# Mutating a minibinder against a halobacterial ester cyclase

The target is an ester cyclase from Halobacteria, or possibly one domain of it.

Target sequence: MEDQEQTEAENKAVVRDFIDAVFVEKDVEVADDFLRADYHEYATGNGESFRSREEFKAGNADFFAAFPDLSVTENGCIAEGDIVVYQHTLIGTHHGELLDAEPTGNEITLENVGVFRIEGGKIAELYLYADTISLLRRLGIVPEDPVAE

Starting binder: SLSEKVSVSKTKEGLNVLIILRKKGTKRKLVIIVPRSEISDENAEEIVKLLQDNPELVLKIIDFFVGKKDDDDN

All structures and changes in binding described here are computed, and none has been checked by experiment.

## Candidate 1: E38D + N43D

Does E38D + N43D favour or disfavour binding to the target?

Result: It strongly disfavours predicted binding, so the starting design remains the template, the best design so far.

In the template, binder N43 hydrogen-bonds to target R137 and to the backbone of P143 and E144, while resting against D145. Binder E38 makes a backbone hydrogen bond with R137. The mutant has no reliable pose, but an aspartate at 43 would put negative charge beside two acidic target residues, making repulsion a plausible cause.

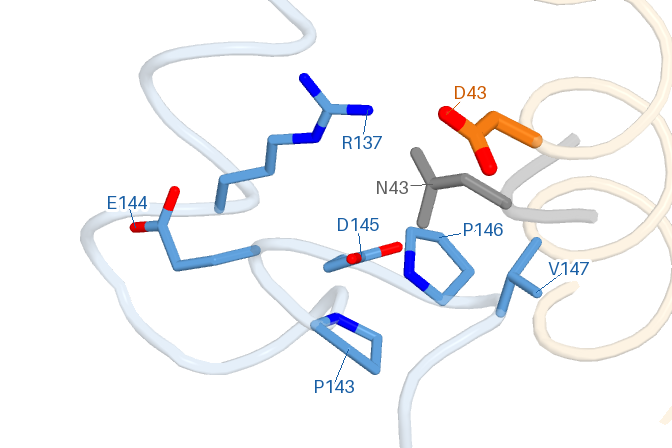
N43D, with the old side chain in gray, the new one in orange, and target residues including R137, E144 and D145 in blue. The close-ups each come from a single predicted structure, whose polar contacts are dashed; some don't hold up in repeat predictions, and the text doesn't count them.

## Candidate 2: K29H + L30N + K69L

How does K29H + L30N + K69L affect the bound state?

Result: The modelled bound state is greatly destabilised, and the template stays.

Binder K29 has backbone hydrogen bonds with target N46 and S49, and its neighbour L30 only grazes target A43. Binder K69 bonds to the backbone of target F50 and forms a salt bridge with E55, neither of which a leucine side chain can do. That loss may contribute, though the mutant cannot be placed with confidence.

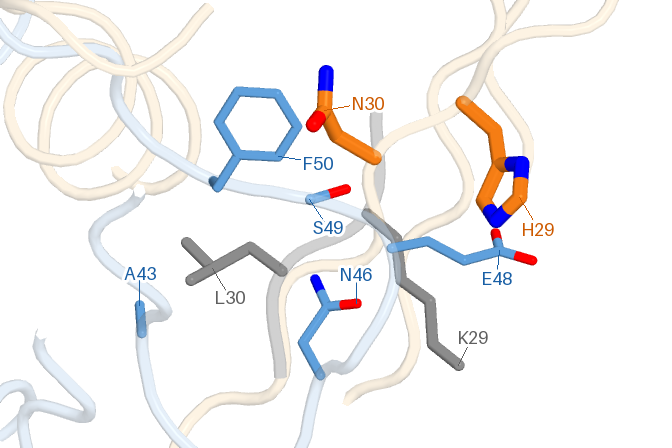
K29H + L30N laid onto the template's pose, near target A43, N46 and S49.

## Candidate 3: K49E + L50Q + L51F

Does K49E + L50Q + L51F, in the binder's first helix, help binding or hinder it?

Result: It helps greatly in the prediction, and this candidate becomes the template.

Before, binder L50 lies against target V142 and L51 has no lasting contact. Now F51 covers V142 while Q50 meets P143, so the helix engages more of this nonpolar target loop, a likely source of the gain. Binder position 49 stays out of steady contact.

Elsewhere, binder L57 and I61 reach target L99, and binder V66 pairs its backbone with that of target F50. Binder K29 gives up its bond to S49, and I61 its contact with target L136.

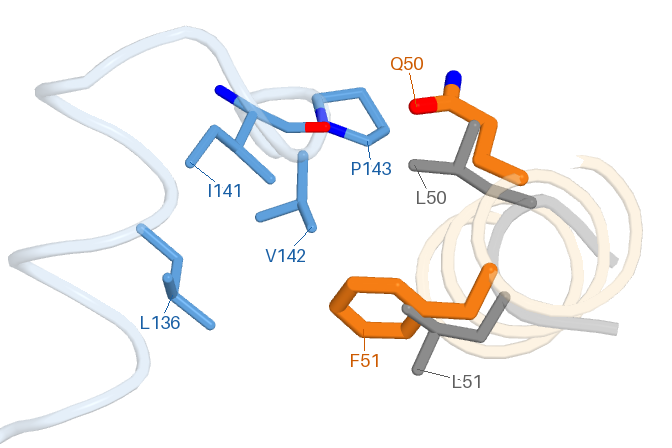
L50Q + L51F beside target I141, V142 and P143.

## Candidate 4: S37F + F64D + F65Q

What would you expect from S37F + F64D + F65Q?

Result: A steep decline in predicted binding. The template is unchanged.

In the template's second helix, F64 sits against target G59, L98 and L99, and F65 against target T132 and L135. Binder S37 hardly reaches target A148. No dependable pose emerges, probably because two aromatic rings on a largely hydrophobic surface give way to polar groups that are costly to bury.

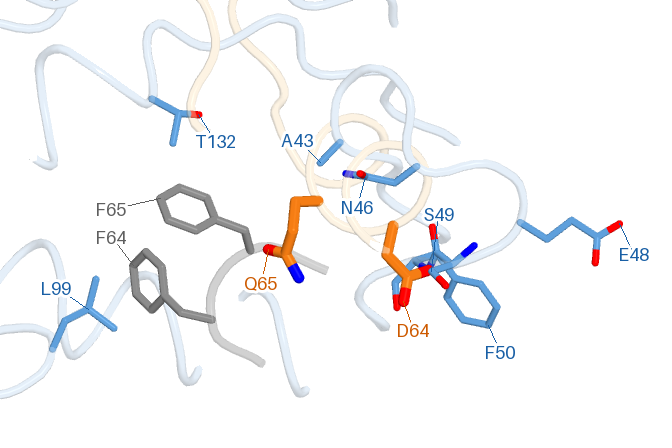
F64D + F65Q laid onto the template's pose, with target F50, L99 and T132.

## Candidate 5: I47M + V66E + K69Y

Is I47M + V66E + K69Y favourable for binding?

Result: It is predicted to be highly unfavourable and is dropped.

Binder I47 normally touches target V142 and P143. Binder V66 leans on target N46 and shares a backbone hydrogen bond with F50, which binder K69 also contacts. A longer, charged glutamate may fit poorly where the backbones meet, but without a trustworthy pose any of the three mutations could be responsible.

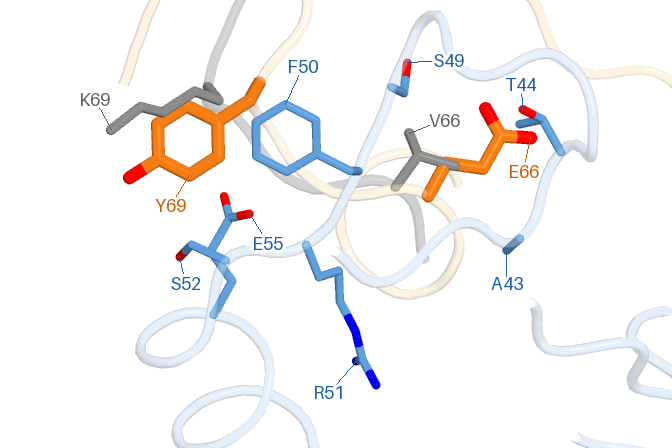
V66E + K69Y near target S49, F50, R51 and E55.

## Candidate 6: N43Y + I61V + V66L

What does N43Y + I61V + V66L do to the complex?

Result: The computed complex is destabilised, so candidate 3 remains the template.

Binder Y43 keeps the hydrogen bonds to target R137 and P143 and spreads along the loop as far as P146, but loses the bond to E144. Binder V61 still meets target L99. Binder L66 adds contact with target S49 while losing the backbone pairing with F50.

Binder E38 and S40 also lose backbone hydrogen bonds, although Q50 and L57 pick up target I141. The new contacts apparently fail to repay the lost bonds.

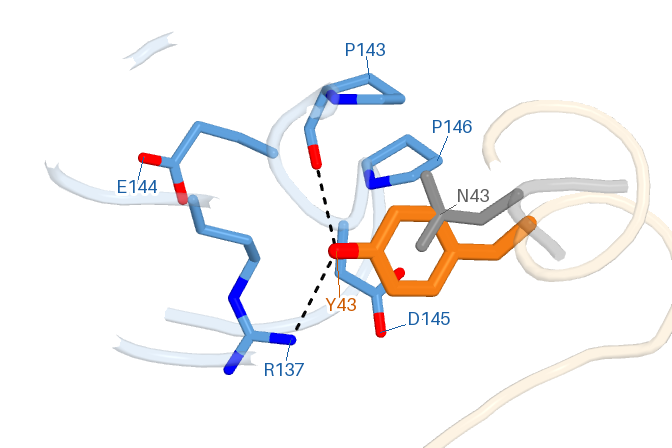
N43Y beside target R137 and the stretch from P143 to P146.

## Candidate 7: I32F + I39V + G67K

Does I32F + I39V + G67K favour binding or disfavour it?

Result: It heavily disfavours computed binding and is set aside.

Binder I32, on the third strand, rests on target helix residues T132 and I133, while binder loop residues I39 and G67 only skim the surface. The mutant has no convincing pose. Phenylalanine may crowd the helix, or losing glycine may restrict the binder's loop.

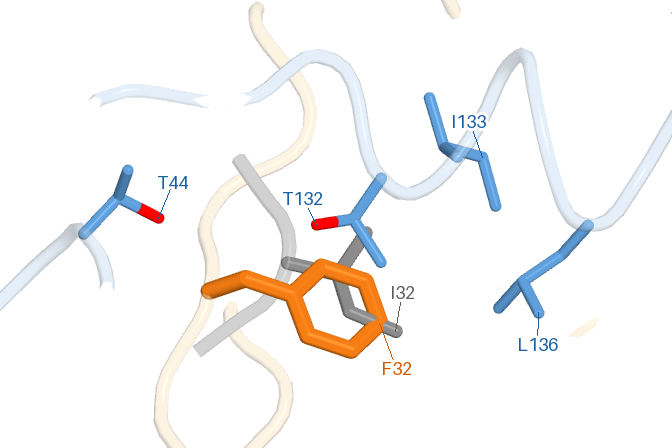
I32F among target T44, T132, I133 and L136.

## Candidate 8: I39K + N43Q + V66H

If you tried I39K + N43Q + V66H, what would you anticipate?

Result: A large fall in predicted binding, leaving the template as it is.

Binder Q43 keeps the bond to target E144 but loses those to R137 and P143, and both it and K39 touch target P146. Binder H66 retains valine's contacts and adds target A43 and S49. The pose shifts, bringing the binder's helices onto target I141 and L136 but pulling binder I32 off T132 and I133. The new contacts seem to come at the expense of better ones.

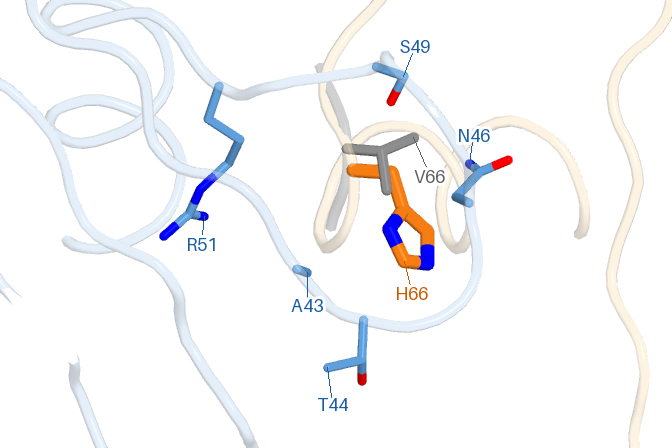
V66H near target A43, N46 and S49.

## Candidate 9: I32S + I47Q + V66Y

Does I32S + I47Q + V66Y work for or against binding?

Result: Strongly against, according to the prediction. None of the mutations is kept.

Both binder isoleucines supply nonpolar packing, I32 on target T132 and I133, and I47 on target V142 and P143. Polar replacements probably weaken both patches, while tyrosine adds bulk where the binder's backbone approaches target F50. There is no reliable pose to confirm either idea.

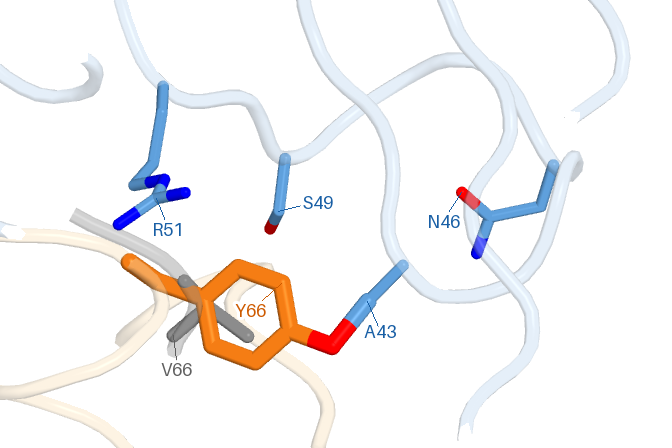
V66Y with target A43, N46, S49 and R51.

## Candidate 10: K29A + L30H + Q50R

How would you characterise the effect of K29A + L30H + Q50R on the bound state?

Result: The predicted bound state is much less stable, and the template stands.

Binder A29 trades packing against target N46 for a backbone hydrogen bond to it. Binder H30 reaches target T132, and R50 rests on target P143 as glutamine does. These modest changes do not explain so large a drop.

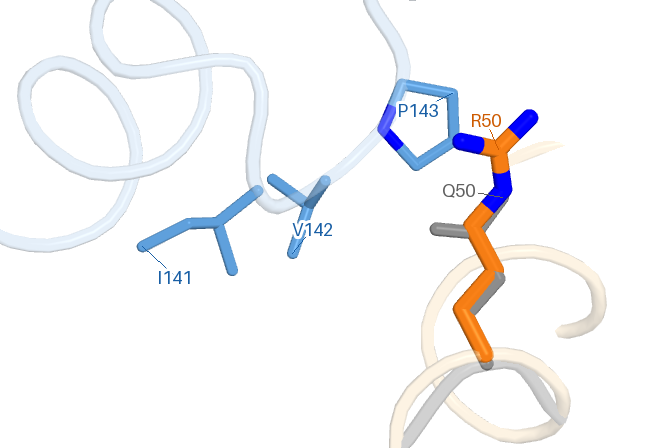
Q50R next to target I141, V142 and P143.

## Candidate 11: L15K + V66A

Does L15K + V66A strengthen binding or weaken it?

Result: It strengthens predicted binding, and both mutations enter the template.

Binder position 15 has no steady target contact before or after. Binder A66 gives up valine's packing on target N46 but keeps the backbone hydrogen bond with F50. A small side chain may let the backbones pair more comfortably, which fits the declines in candidates carrying glutamate, leucine, histidine or tyrosine here. An indirect contribution from L15K remains possible.

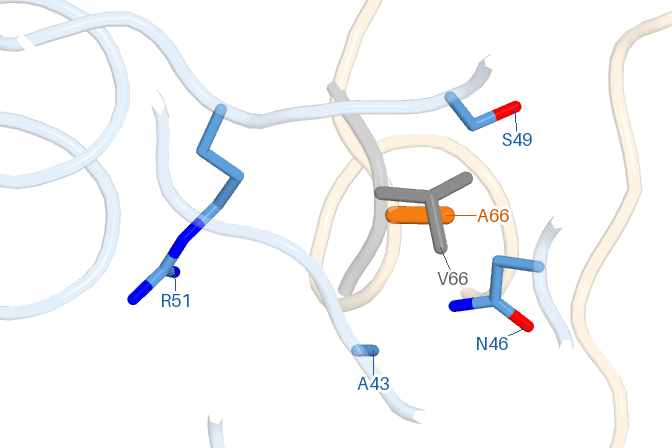
V66A beside target A43, N46, S49 and R51.

## Candidate 12: E38D + I47A

What outcome would you anticipate for E38D + I47A?

Result: A sharp decline in modelled binding. Candidate 11 remains the template.

Binder D38 preserves the backbone hydrogen bond with target R137. Binder A47 still touches target V142 but no longer reaches P143. Its neighbours loosen too: binder Q50 leaves P143, and N43 loses its bonds to target R137 and P143. This suggests that isoleucine's bulk helps seat the whole first helix.

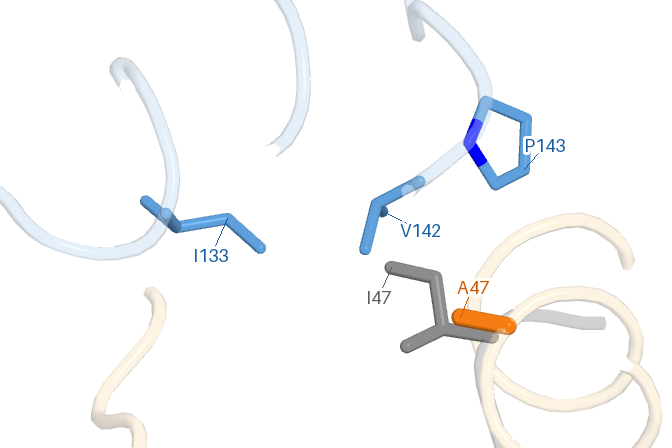
I47A near target I133, V142 and P143.

## Candidate 13: I32N + N43E + E46R

Is binding favoured or disfavoured by I32N + N43E + E46R?

Result: It is strongly disfavoured in the prediction, so the template holds.

No credible pose is found, leaving only the old contacts as clues. Binder I32N makes the contact with target I133 polar, and E46R reverses a charge next to target P143. Like the earlier aspartate, glutamate at binder position 43 lacks a side-chain hydrogen-bond donor and may be repelled by target E144 and D145.

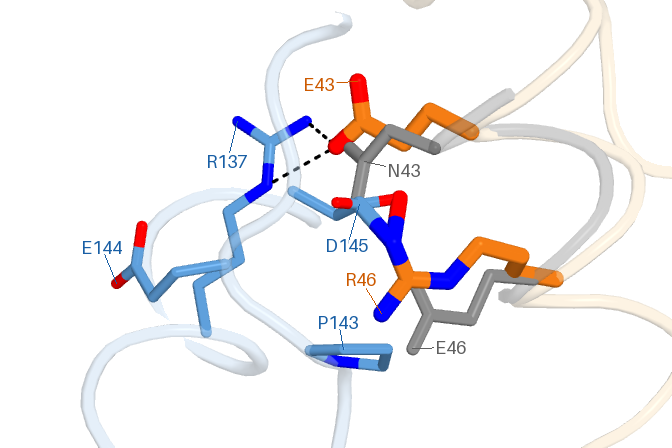
N43E + E46R with target R137, P143, E144 and D145.

## Candidate 14: I32N + S40E + F64D

How does the bound state respond to I32N + S40E + F64D?

Result: It is computed to be severely destabilised, and the candidate is discarded.

Binder S40 hydrogen-bonds to target D145, so glutamate there would set one acid against another. The other mutations remove hydrophobic side chains from target I133 and from L98 and L99. All three could hurt, but the mutant's placement is too uncertain to say how.

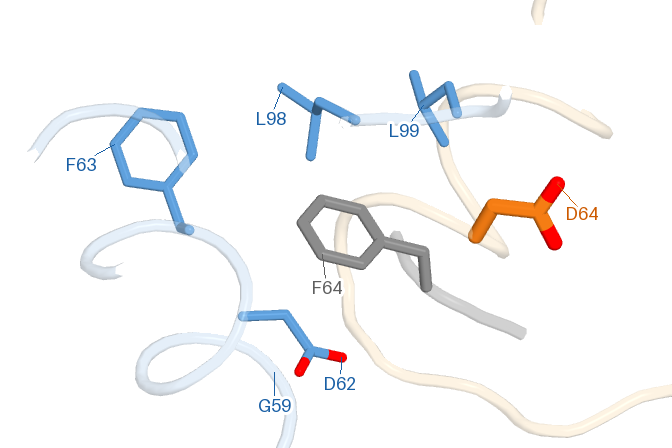
F64D among target G59, D62, F63, L98 and L99.

## Candidate 15: I33Q + E38K + F64Y

Does I33Q + E38K + F64Y favour binding or disfavour it?

Result: It favours predicted binding, and this becomes the template.

Binder Y64 keeps the ring's packing on target G59, L98 and L99 and the backbone bond with R51. It also gains a hydrogen bond to the backbone of G59, presumably through its hydroxyl. Binder K38 retains the backbone bond with target R137 despite the charge reversal. Binder Q33 loses contact with target T44, as L57 does with target L99. The added bond is an appealing explanation, though the mutations are not tested separately.

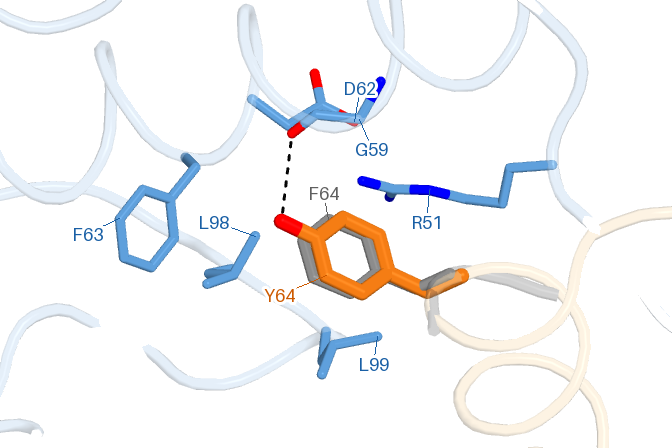
F64Y with target R51, G59, L98 and L99.

## Candidate 16: K27Q + I39L + Y64F

What would you expect if you tried K27Q + I39L + Y64F?

Result: A decline in predicted binding, so the template is retained.

Binder Q27 and K29 gain backbone hydrogen bonds with target S49 and N46 respectively, and binder position 39 stays peripheral. Restoring binder F64 preserves the packing but removes the bond to target G59. This supports a role for the hydroxyl, although the two accompanying mutations prevent a clean test.

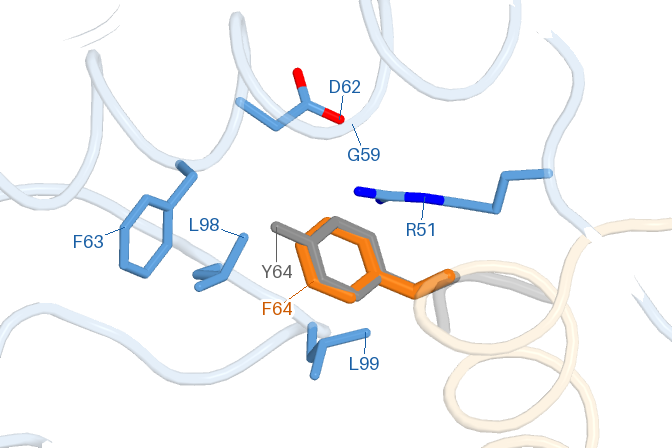
Y64F beside target R51, G59, L98 and L99.

## The resulting design

Candidate 15 is the best overall, with predicted binding far better than that of the starting design. It carries L15K + I33Q + E38K + K49E + L50Q + L51F + F64Y + V66A.

Final binder: SLSEKVSVSKTKEGKNVLIILRKKGTKRKLVIQVPRSKISDENAEEIVEQFQDNPELVLKIIDYFAGKKDDDDN

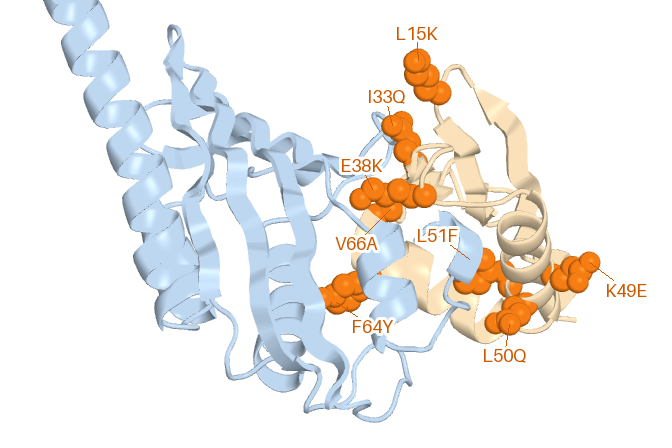
The whole final complex, with the target in pale blue, the binder in pale orange and side chains that differ from the start as orange spheres.

## What this target wants from a binder

Because the mutations come in groups, preferences at single positions are inferences. Along the target loop from V142 to D145, the predictions favour substantial hydrophobic side chains at binder positions 47 and 51, with E46 and Q50 resting on target P143. Beside them, they favour short, neutral hydrogen-bonding residues: binder S40 for target D145, and binder N43 for target R137 and the loop's backbone.

On the target's other nonpolar surfaces, the favoured design places aliphatic binder residues I32 and V34 against I133, and binder I61 and F65 against L99, with F65 also covering target T132 and L135. Binder position 64 does best as an aromatic, preferably a tyrosine that can bond to target G59. Nearby, binder K60 forms a salt bridge with target D100. At binder position 66, the predictions favour a small residue that preserves backbone pairing with target F50.

They disfavour acids at binder positions 40, 43 and 64, polar replacements at 32, 47 and 65, alanine at 47, and extra bulk at 32, 43 or 66. Additional contacts appear to be a poor trade when they displace the existing packing and backbone hydrogen bonds.